Mutating a nanobody against a Pyrobaculum DUF2203 protein

The target was a DUF2203 domain-containing protein from Pyrobaculum: MRLFTLKEANEIIKELRPLLLPVVQTARRWDSLTPQEMEEMERQAEWLLKAAAEMGFIIRDFVNGIVDFPAVTKNGEFVYLCWKVDEPEVMFYHGPEGFRGRRRINPELFQ

The starting nanobody, numbered sequentially along its chain, was: QVQLVESGGGLVQPGRSLRLSCAASGYNVSLAEMAWYRQAPGKQRELVASILLTGSKNYADSVKGRFTISRDNGKNTVYLQMNSLKPEDTAVYYCNVARIDYWGQGTQVTVSS

This is the structural model for those sequences.
């Protein structure tokens, strides 16, 4: 499993945002898409999922545009750096189970 | 508005099976990682199973080989097939979307002799 630094995650989202945002905007209308729109969205989503898998990060959903990057804190804790497509940068993280919500990144915990 | 409605829980004897359902509305289950969590009295909520957008499935060690998560996109529903139930599986089971703060009301599963 690849582990990401905060810097690497922030570099990736600069390129990812313009590709992911259109898919998210289309996916938010999922219940009213024409068959052609659905096919195009599915093709773009599949490509993004393959790219994410190759690079080692995780797209959690396409409606909210949630992306997780496996990481480790300076204290050795495994976490996910978490980004939503509408956020300007990677500002949050959460534990592996995710059920406690997202915590704001403390610069002292990550490199 | 997103809603998740869990059903299929009940009181069963050890060794029996149950199938839980999570019906989603206001959200398309094919567009997110879906997961089942459970919470026993006095314990923290724990991940039981998840199904990723890629179709890959993950399970807690305590349920591997006994539980199966699945998704029916046509019905916008996620399932948890629970076989060989044990008293330790007694909990409220919750459906979840994308590991965010979207929770259903839960369905009680009680395994008792």
């Amino acid at each position: 499993m690849r582990l990401f630094t905060l810097k690497e995650a922030n570099e990736i989202i600069k390129e990812l945002r313009p590709l992911l945002l259109p898919v998210v905007q289309t996916a938010r209308r999922w219940d009213s898409l024409t068959p052609q729109e659905m096919e195009e969205m599915e093709r773009q989503a599949e490509w993004l999922l393959k790219a994410a898998a190759e690079m080692g990060f995780i797209i959690r959903d396409f409606v909210n545009g949630i992306v997780d990057f496996p990481a480790v804190t300076k204290n050795g804790e495994f976490v996910y750096l978490c980004w939503k497509v509408d956020e300007p940068e990677v500002m949050f993280y959460h534990g592996p189970e995710g059920f406690r919500g997202r915590r704001r990144i403390n610069p002292e915990l990550f490199q | 508005q997103v809603q998740l409605v869990e059903s299929g829980g009940g009181l069963v004897q050890p060794g029996r099976s149950l199938r839980l359902s999570c019906a989603a509305s206001g959200y398309n289950v094919s567009l997110a990682e879906m997961a089942w969590y459970r919470q026993a009295p006095g314990k923290q909520r724990e991940l039981v199973a998840s199904i990723l957008l890629t179709g890959s499935k993950n399970y807690a060690d305590s349920v591997k080989g006994r539980f199966t998560i699945s998704r029916d996109n046509g019905k916008n529903t996620v399932y948890l097939q629970m076989n060989s139930l044990k008293p330790e599986d007694t909990a409220v089971y919750y459906c979840n979307v994308a590991r965010i703060d979207y929770w259903g009301q839960g369905t009680q599963v009680t395994v008792s002799s």

All structures and effects on binding described here were computed, not measured.

The first design introduced Gly26Val/Asn28Arg into CDR1, and predicted affinity decreased sharply. Binder Asn28 had rested against target Trp30, which Gly26 grazed. The variant could not be placed reliably, so crowding of that ring by larger side chains was only a possible cause. The starting nanobody remained the template, the best design so far.

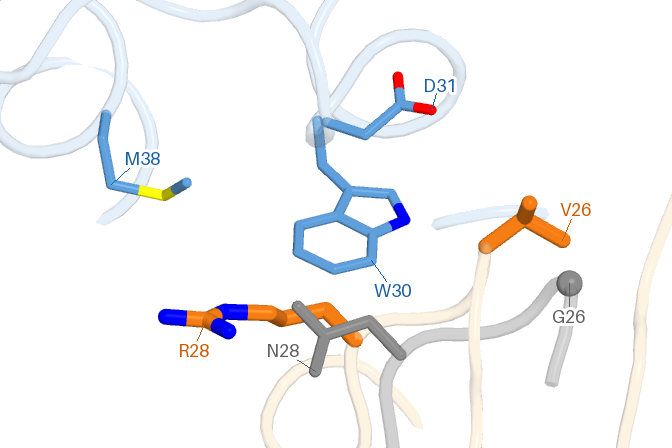
Gly26Val/Asn28Arg near target Trp30, with old side chains in gray, new ones in orange and target residues in blue. Each close-up shows one of several predicted models, with close polar atoms joined by dashes; the text follows the consensus of the predictions, so the two can differ.

Ala32Lys, also in CDR1, was predicted to be harmful and was dropped. The alanine had sat against target Asp61. A lysine might seem a natural partner for that acid, but no dependable binding mode emerged, suggesting too little room for a long side chain.

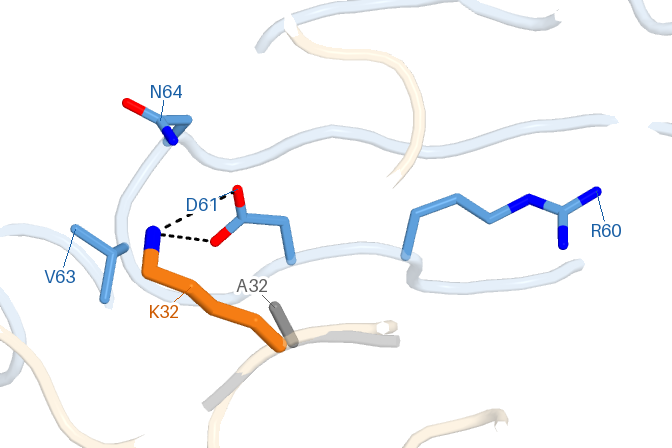
Ala32Lys beside target Arg60 and Asp61.

Arg99Tyr/Ile100Thr in CDR3 increased predicted affinity and became the template. Binder Arg99 had hydrogen-bonded to the backbone of target Pro96, but held its positive charge near target Arg60. Tyrosine instead hydrogen-bonded to Arg60 and lay against it and target His94 and Gly98. Binder Thr100 kept only a trace of the isoleucine's contact with target Ile66. Relief of charge repulsion was a plausible explanation, though neither mutation was tested alone.

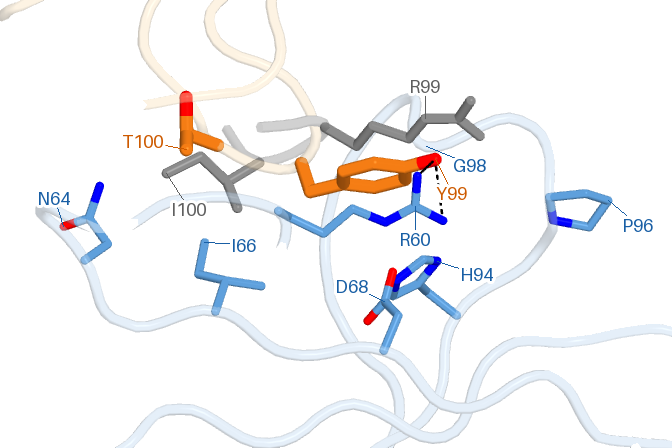
Arg99Tyr/Ile100Thr with target Arg60, Ile66, His94 and Gly98.

Asn28Thr/Tyr99Arg was predicted to diminish binding greatly and was discarded. It altered the binder's contact with target Trp30 and restored a positive charge at the position facing target Arg60. Repulsion may have returned, but the modelled complex was too uncertain to show it.

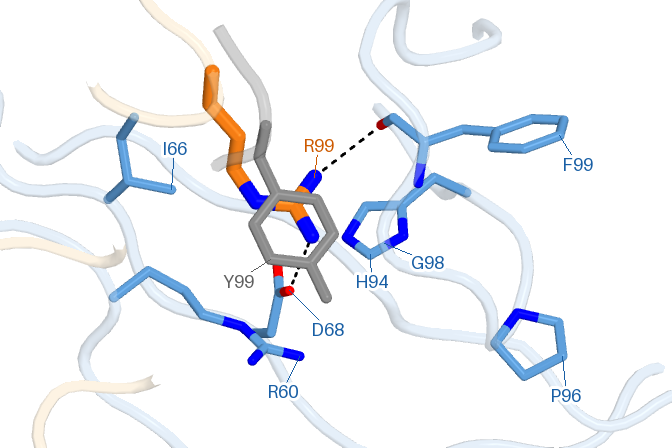
Tyr99Arg with target Arg60, His94 and Phe99.

With Asn28Asp/Tyr102Trp, predicted affinity fell steeply, and the template stood. The pair put a negative charge on the binder residue next to target Trp30 and enlarged a CDR3 ring that had only brushed target Asn64. No reliable placement resulted. Every design that replaced Asn28 had fared badly, though always with a second mutation.

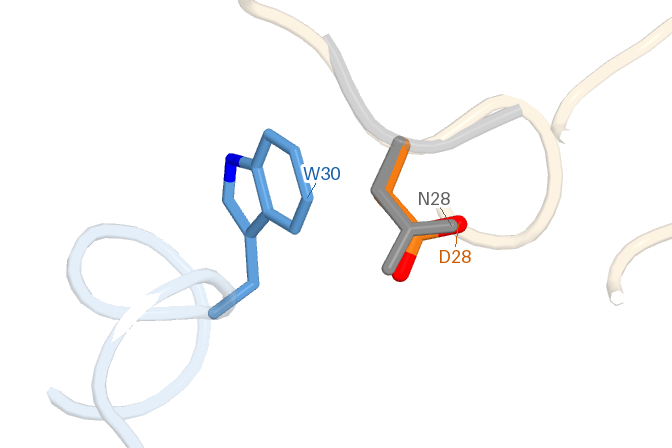
Asn28Asp near target Trp30, with the variant laid onto the earlier design's pose.

Ala32Gly/Leu53Val was predicted to boost binding and was carried forward. Binder Gly32 only skimmed target Arg60 and Asp61. In CDR2, Val53 kept the leucine's hydrophobic contacts with target Leu49 and Phe62 while giving up Ile59 and Arg60. Elsewhere, binder Thr54 met target Leu49 and binder Gln44 hydrogen-bonded to target Arg100, while binder Tyr27 lost a hydrogen bond to target Asn64. Smaller side chains may have let the loops settle more comfortably.

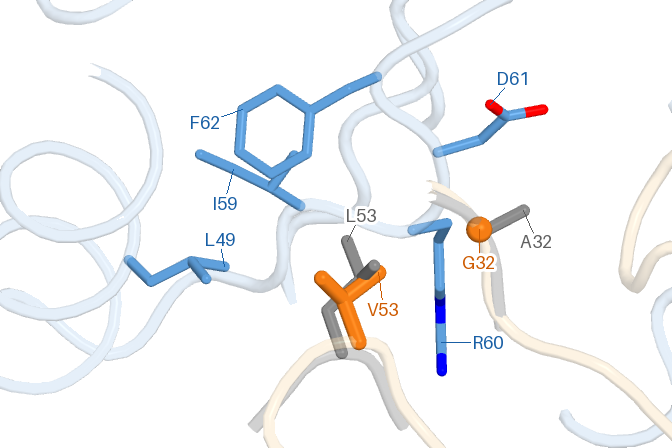
Ala32Gly/Leu53Val with target Leu49, Arg60, Asp61 and Phe62.

Thr54Ser was predicted to be harmless, leaving affinity about the same. Removing the threonine's methyl group loosened the contact with target Leu49, which therefore seemed to contribute little. The template kept Thr54.

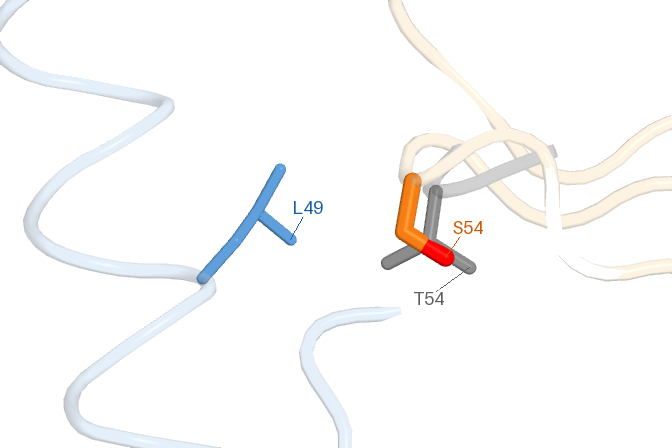
Thr54Ser beside target Leu49.

Tyr27Asp/Thr54His brought a large decrease in predicted affinity and was not kept. Binder Tyr27 had hydrogen-bonded to target Asp61 and leaned on it and Val63. Aspartate would remove the ring and set one acid near another, while histidine would add bulk by target Leu49. These remained inferences, because the variant found no convincing position on the target.

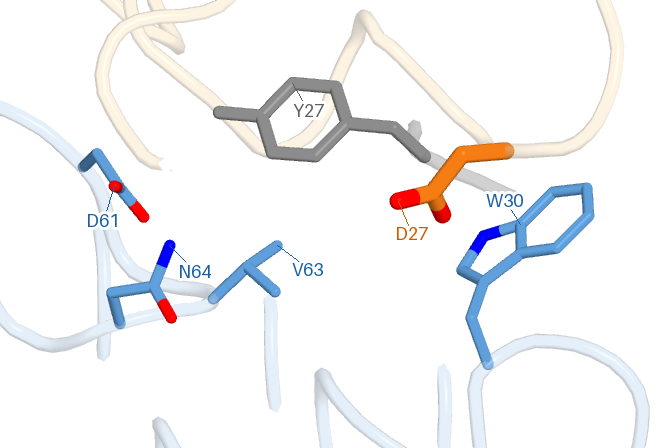
Tyr27Asp with target Trp30, Asp61 and Val63.

Tyr27Val/Tyr102Phe was predicted to be very harmful, leaving the template unchanged. Binder Val27 had no hydroxyl for target Asp61 and only glanced off target Trp30 and Val63, while binder Phe102 made no lasting contact. The nanobody shifted, and its Leu31 lost contact with target Val63. A small hydrophobic residue thus appeared a poor substitute for Tyr27, although the second mutation may have contributed.

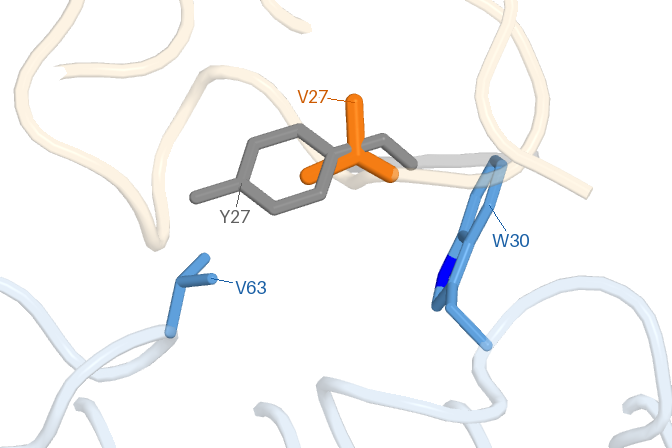
Tyr27Val near target Trp30 and Val63, with the old binder laid onto the new pose.

Gly32Gln/Glu33Trp strongly diminished predicted binding and was set aside. Binder Glu33 had held target Arg60 through both a backbone hydrogen bond and a salt bridge. Tryptophan could not supply the negative charge, and glutamine put bulk at the apparently tight position 32. Either could explain why no trustworthy complex was obtained.

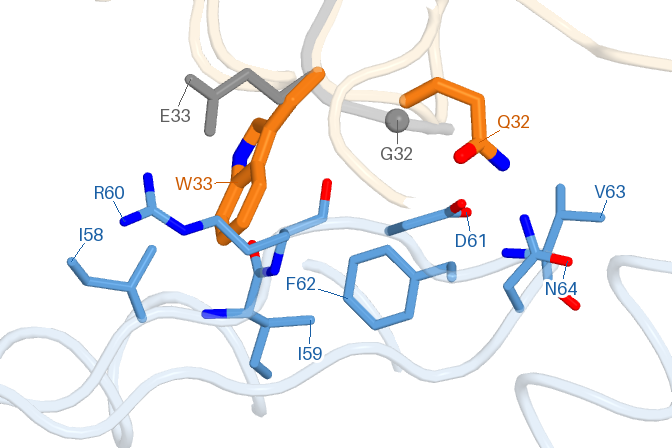
Gly32Gln/Glu33Trp near target Arg60 and Asp61, with the variant laid onto the earlier design's pose.

Val29Thr/Leu52Glu was predicted to be helpful and gave the next template. Binder position 29 made no stable target contact before or after. Glu52, unlike the leucine, came just within reach of target Ile58 and Arg60, perhaps offering the arginine some attraction, though no salt bridge appeared. Target Phe99 gained contact with binder Tyr99 and lost packing against binder Tyr37 and Trp103, and binder Gln44 lost its hydrogen bond. These mixed changes did not clearly explain the gain.

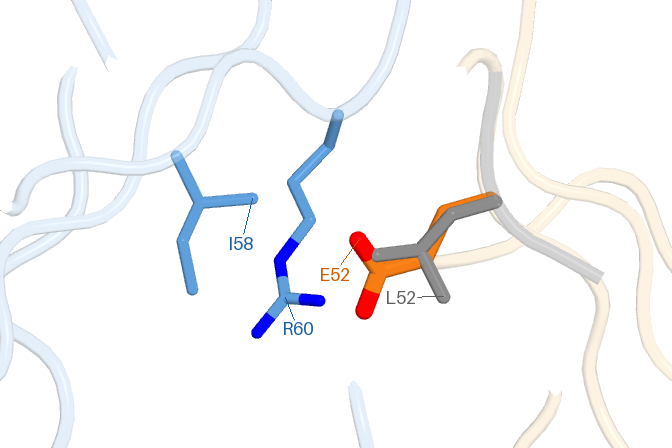
Leu52Glu beside target Ile58 and Arg60.

After Tyr99Gly/Tyr102Val, predicted affinity decreased greatly, so the template kept both tyrosines. Glycine gave up the hydrogen bond to target Arg60 and nearly all the ring's contact with target Arg60, Ile66, His94 and Phe99. Binder Glu33 also stopped packing against Arg60. Since position 102 lost only a faint contact, the gap at 99 seemed the likelier cause.

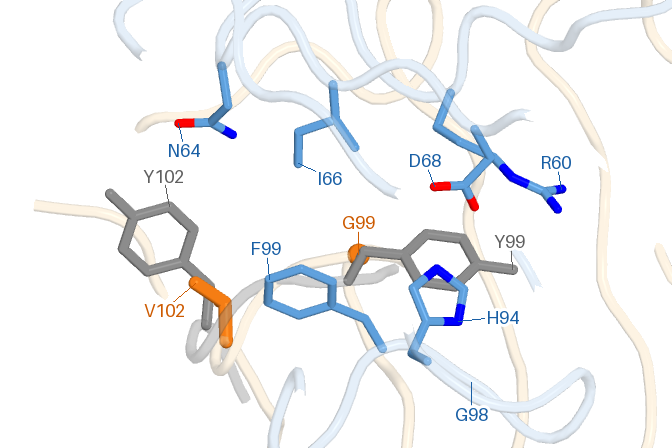
Tyr99Gly/Tyr102Val with target Arg60, Asn64, His94 and Phe99.

Gly32Ser/Thr100Lys was predicted to diminish binding severely and was rejected. Binder Ser32 gained a hydrogen bond to target Asp61, and others formed elsewhere. However, binder Lys100, lying against target Asn64, brought its charge near target Lys84, and binder Tyr27 lost its packing against Asp61. Repulsion or crowding may have outweighed the added hydrogen bonds.

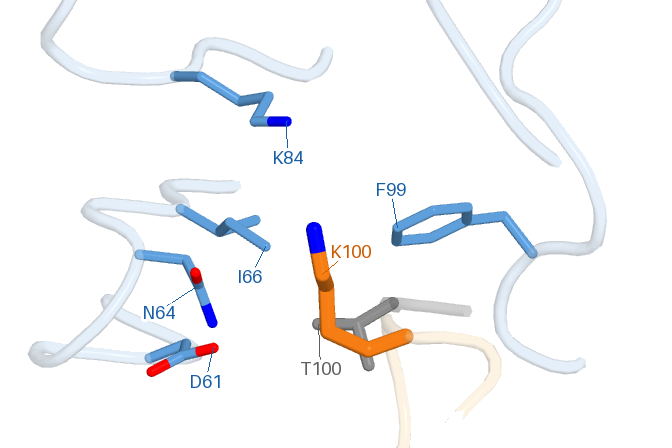
Thr100Lys with target Asp61, Asn64 and Lys84.

Glu33Gln/Tyr99Met decreased predicted affinity and was not adopted. Binder Gln33 preserved the backbone hydrogen bond to target Arg60 but lost the salt bridge. Binder Met99 touched target His94 and Gly98 without engaging Arg60. Both mutations loosened the hold on the same arginine, a likely reason for the decline.

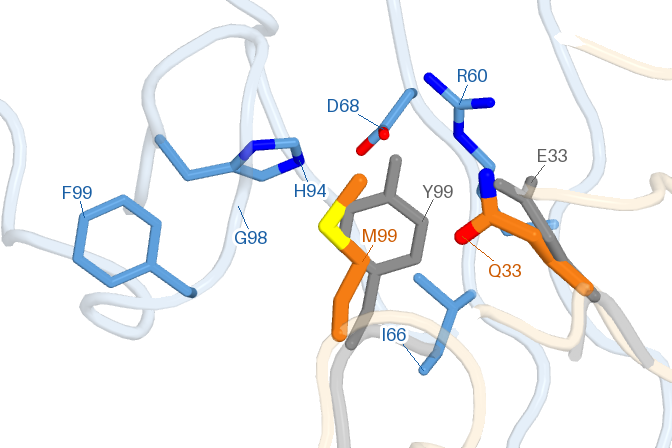
Glu33Gln/Tyr99Met with target Arg60, His94 and Gly98.

Tyr102Glu increased predicted affinity and joined the template. The tyrosine had made only marginal contact with target Asn64, and the glutamate had no consistent partner. The gain belonged to this single mutation, but the contacts did not explain it.

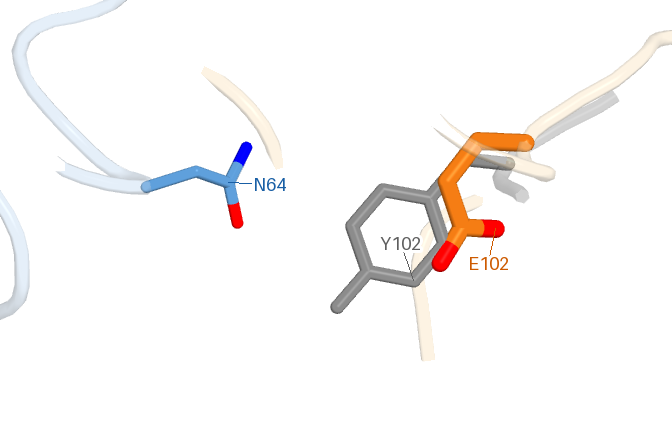
Tyr102Glu near target Asn64.

Tyr27Phe/Tyr99Lys was predicted to be highly harmful and was left out. Binder Phe27 still met target Val63 but lacked the hydroxyl that had bonded to target Asp61. Binder Lys99 replaced a hydrogen bond to target Arg60 with a nearby like charge, and the nanobody moved on the target. Both losses fitted the earlier results at these positions, though their shares could not be separated.

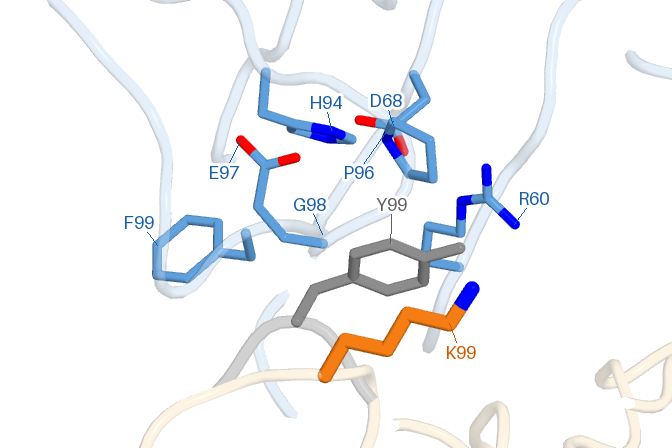
Tyr99Lys with target Arg60, His94 and Gly98.

The best design overall carried Val29Thr/Ala32Gly/Leu52Glu/Leu53Val/Arg99Tyr/Ile100Thr/Tyr102Glu. Its interface was modelled with confidence, and its predicted binding was far better than at the start. Its sequence was: QVQLVESGGGLVQPGRSLRLSCAASGYNTSLGEMAWYRQAPGKQRELVASIEVTGSKNYADSVKGRFTISRDNGKNTVYLQMNSLKPEDTAVYYCNVAYTDEWGQGTQVTVSS

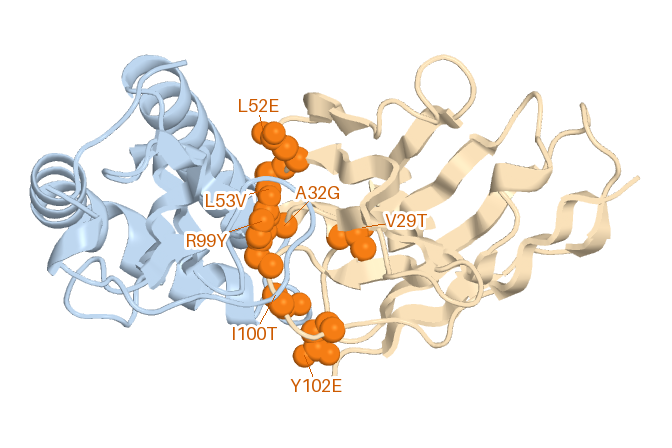
The whole final complex, with the target in pale blue, the binder in pale orange and side chains that differ from the start as orange spheres.

Taken together, the predictions favored a binder organized around target Arg60 through Val63. Target Arg60 was best served by an acid at binder position 33 and a tyrosine at 99, whose ring also reached target His94 and Phe99. Binder Tyr27 supplied a hydroxyl for target Asp61 and a ring for Val63, and binder Asn28 lay against target Trp30. Binder Leu31, never mutated, touched target Ala27, Met41 and Val63 and formed a backbone hydrogen bond with Phe62. Around this core, the favored binder had glycine at 32, a compact hydrophobic residue at 53 facing target Leu49 and Phe62, and glutamate at 102 and possibly 52.

The predictions disfavored positive charge at binder positions 99 and 100, near target Arg60 and Lys84, as well as added bulk at 32 and replacement of Tyr27, Asn28, Glu33 or Tyr99. Most of these preferences came from paired mutations, so they were firmer as a pattern than for any one residue.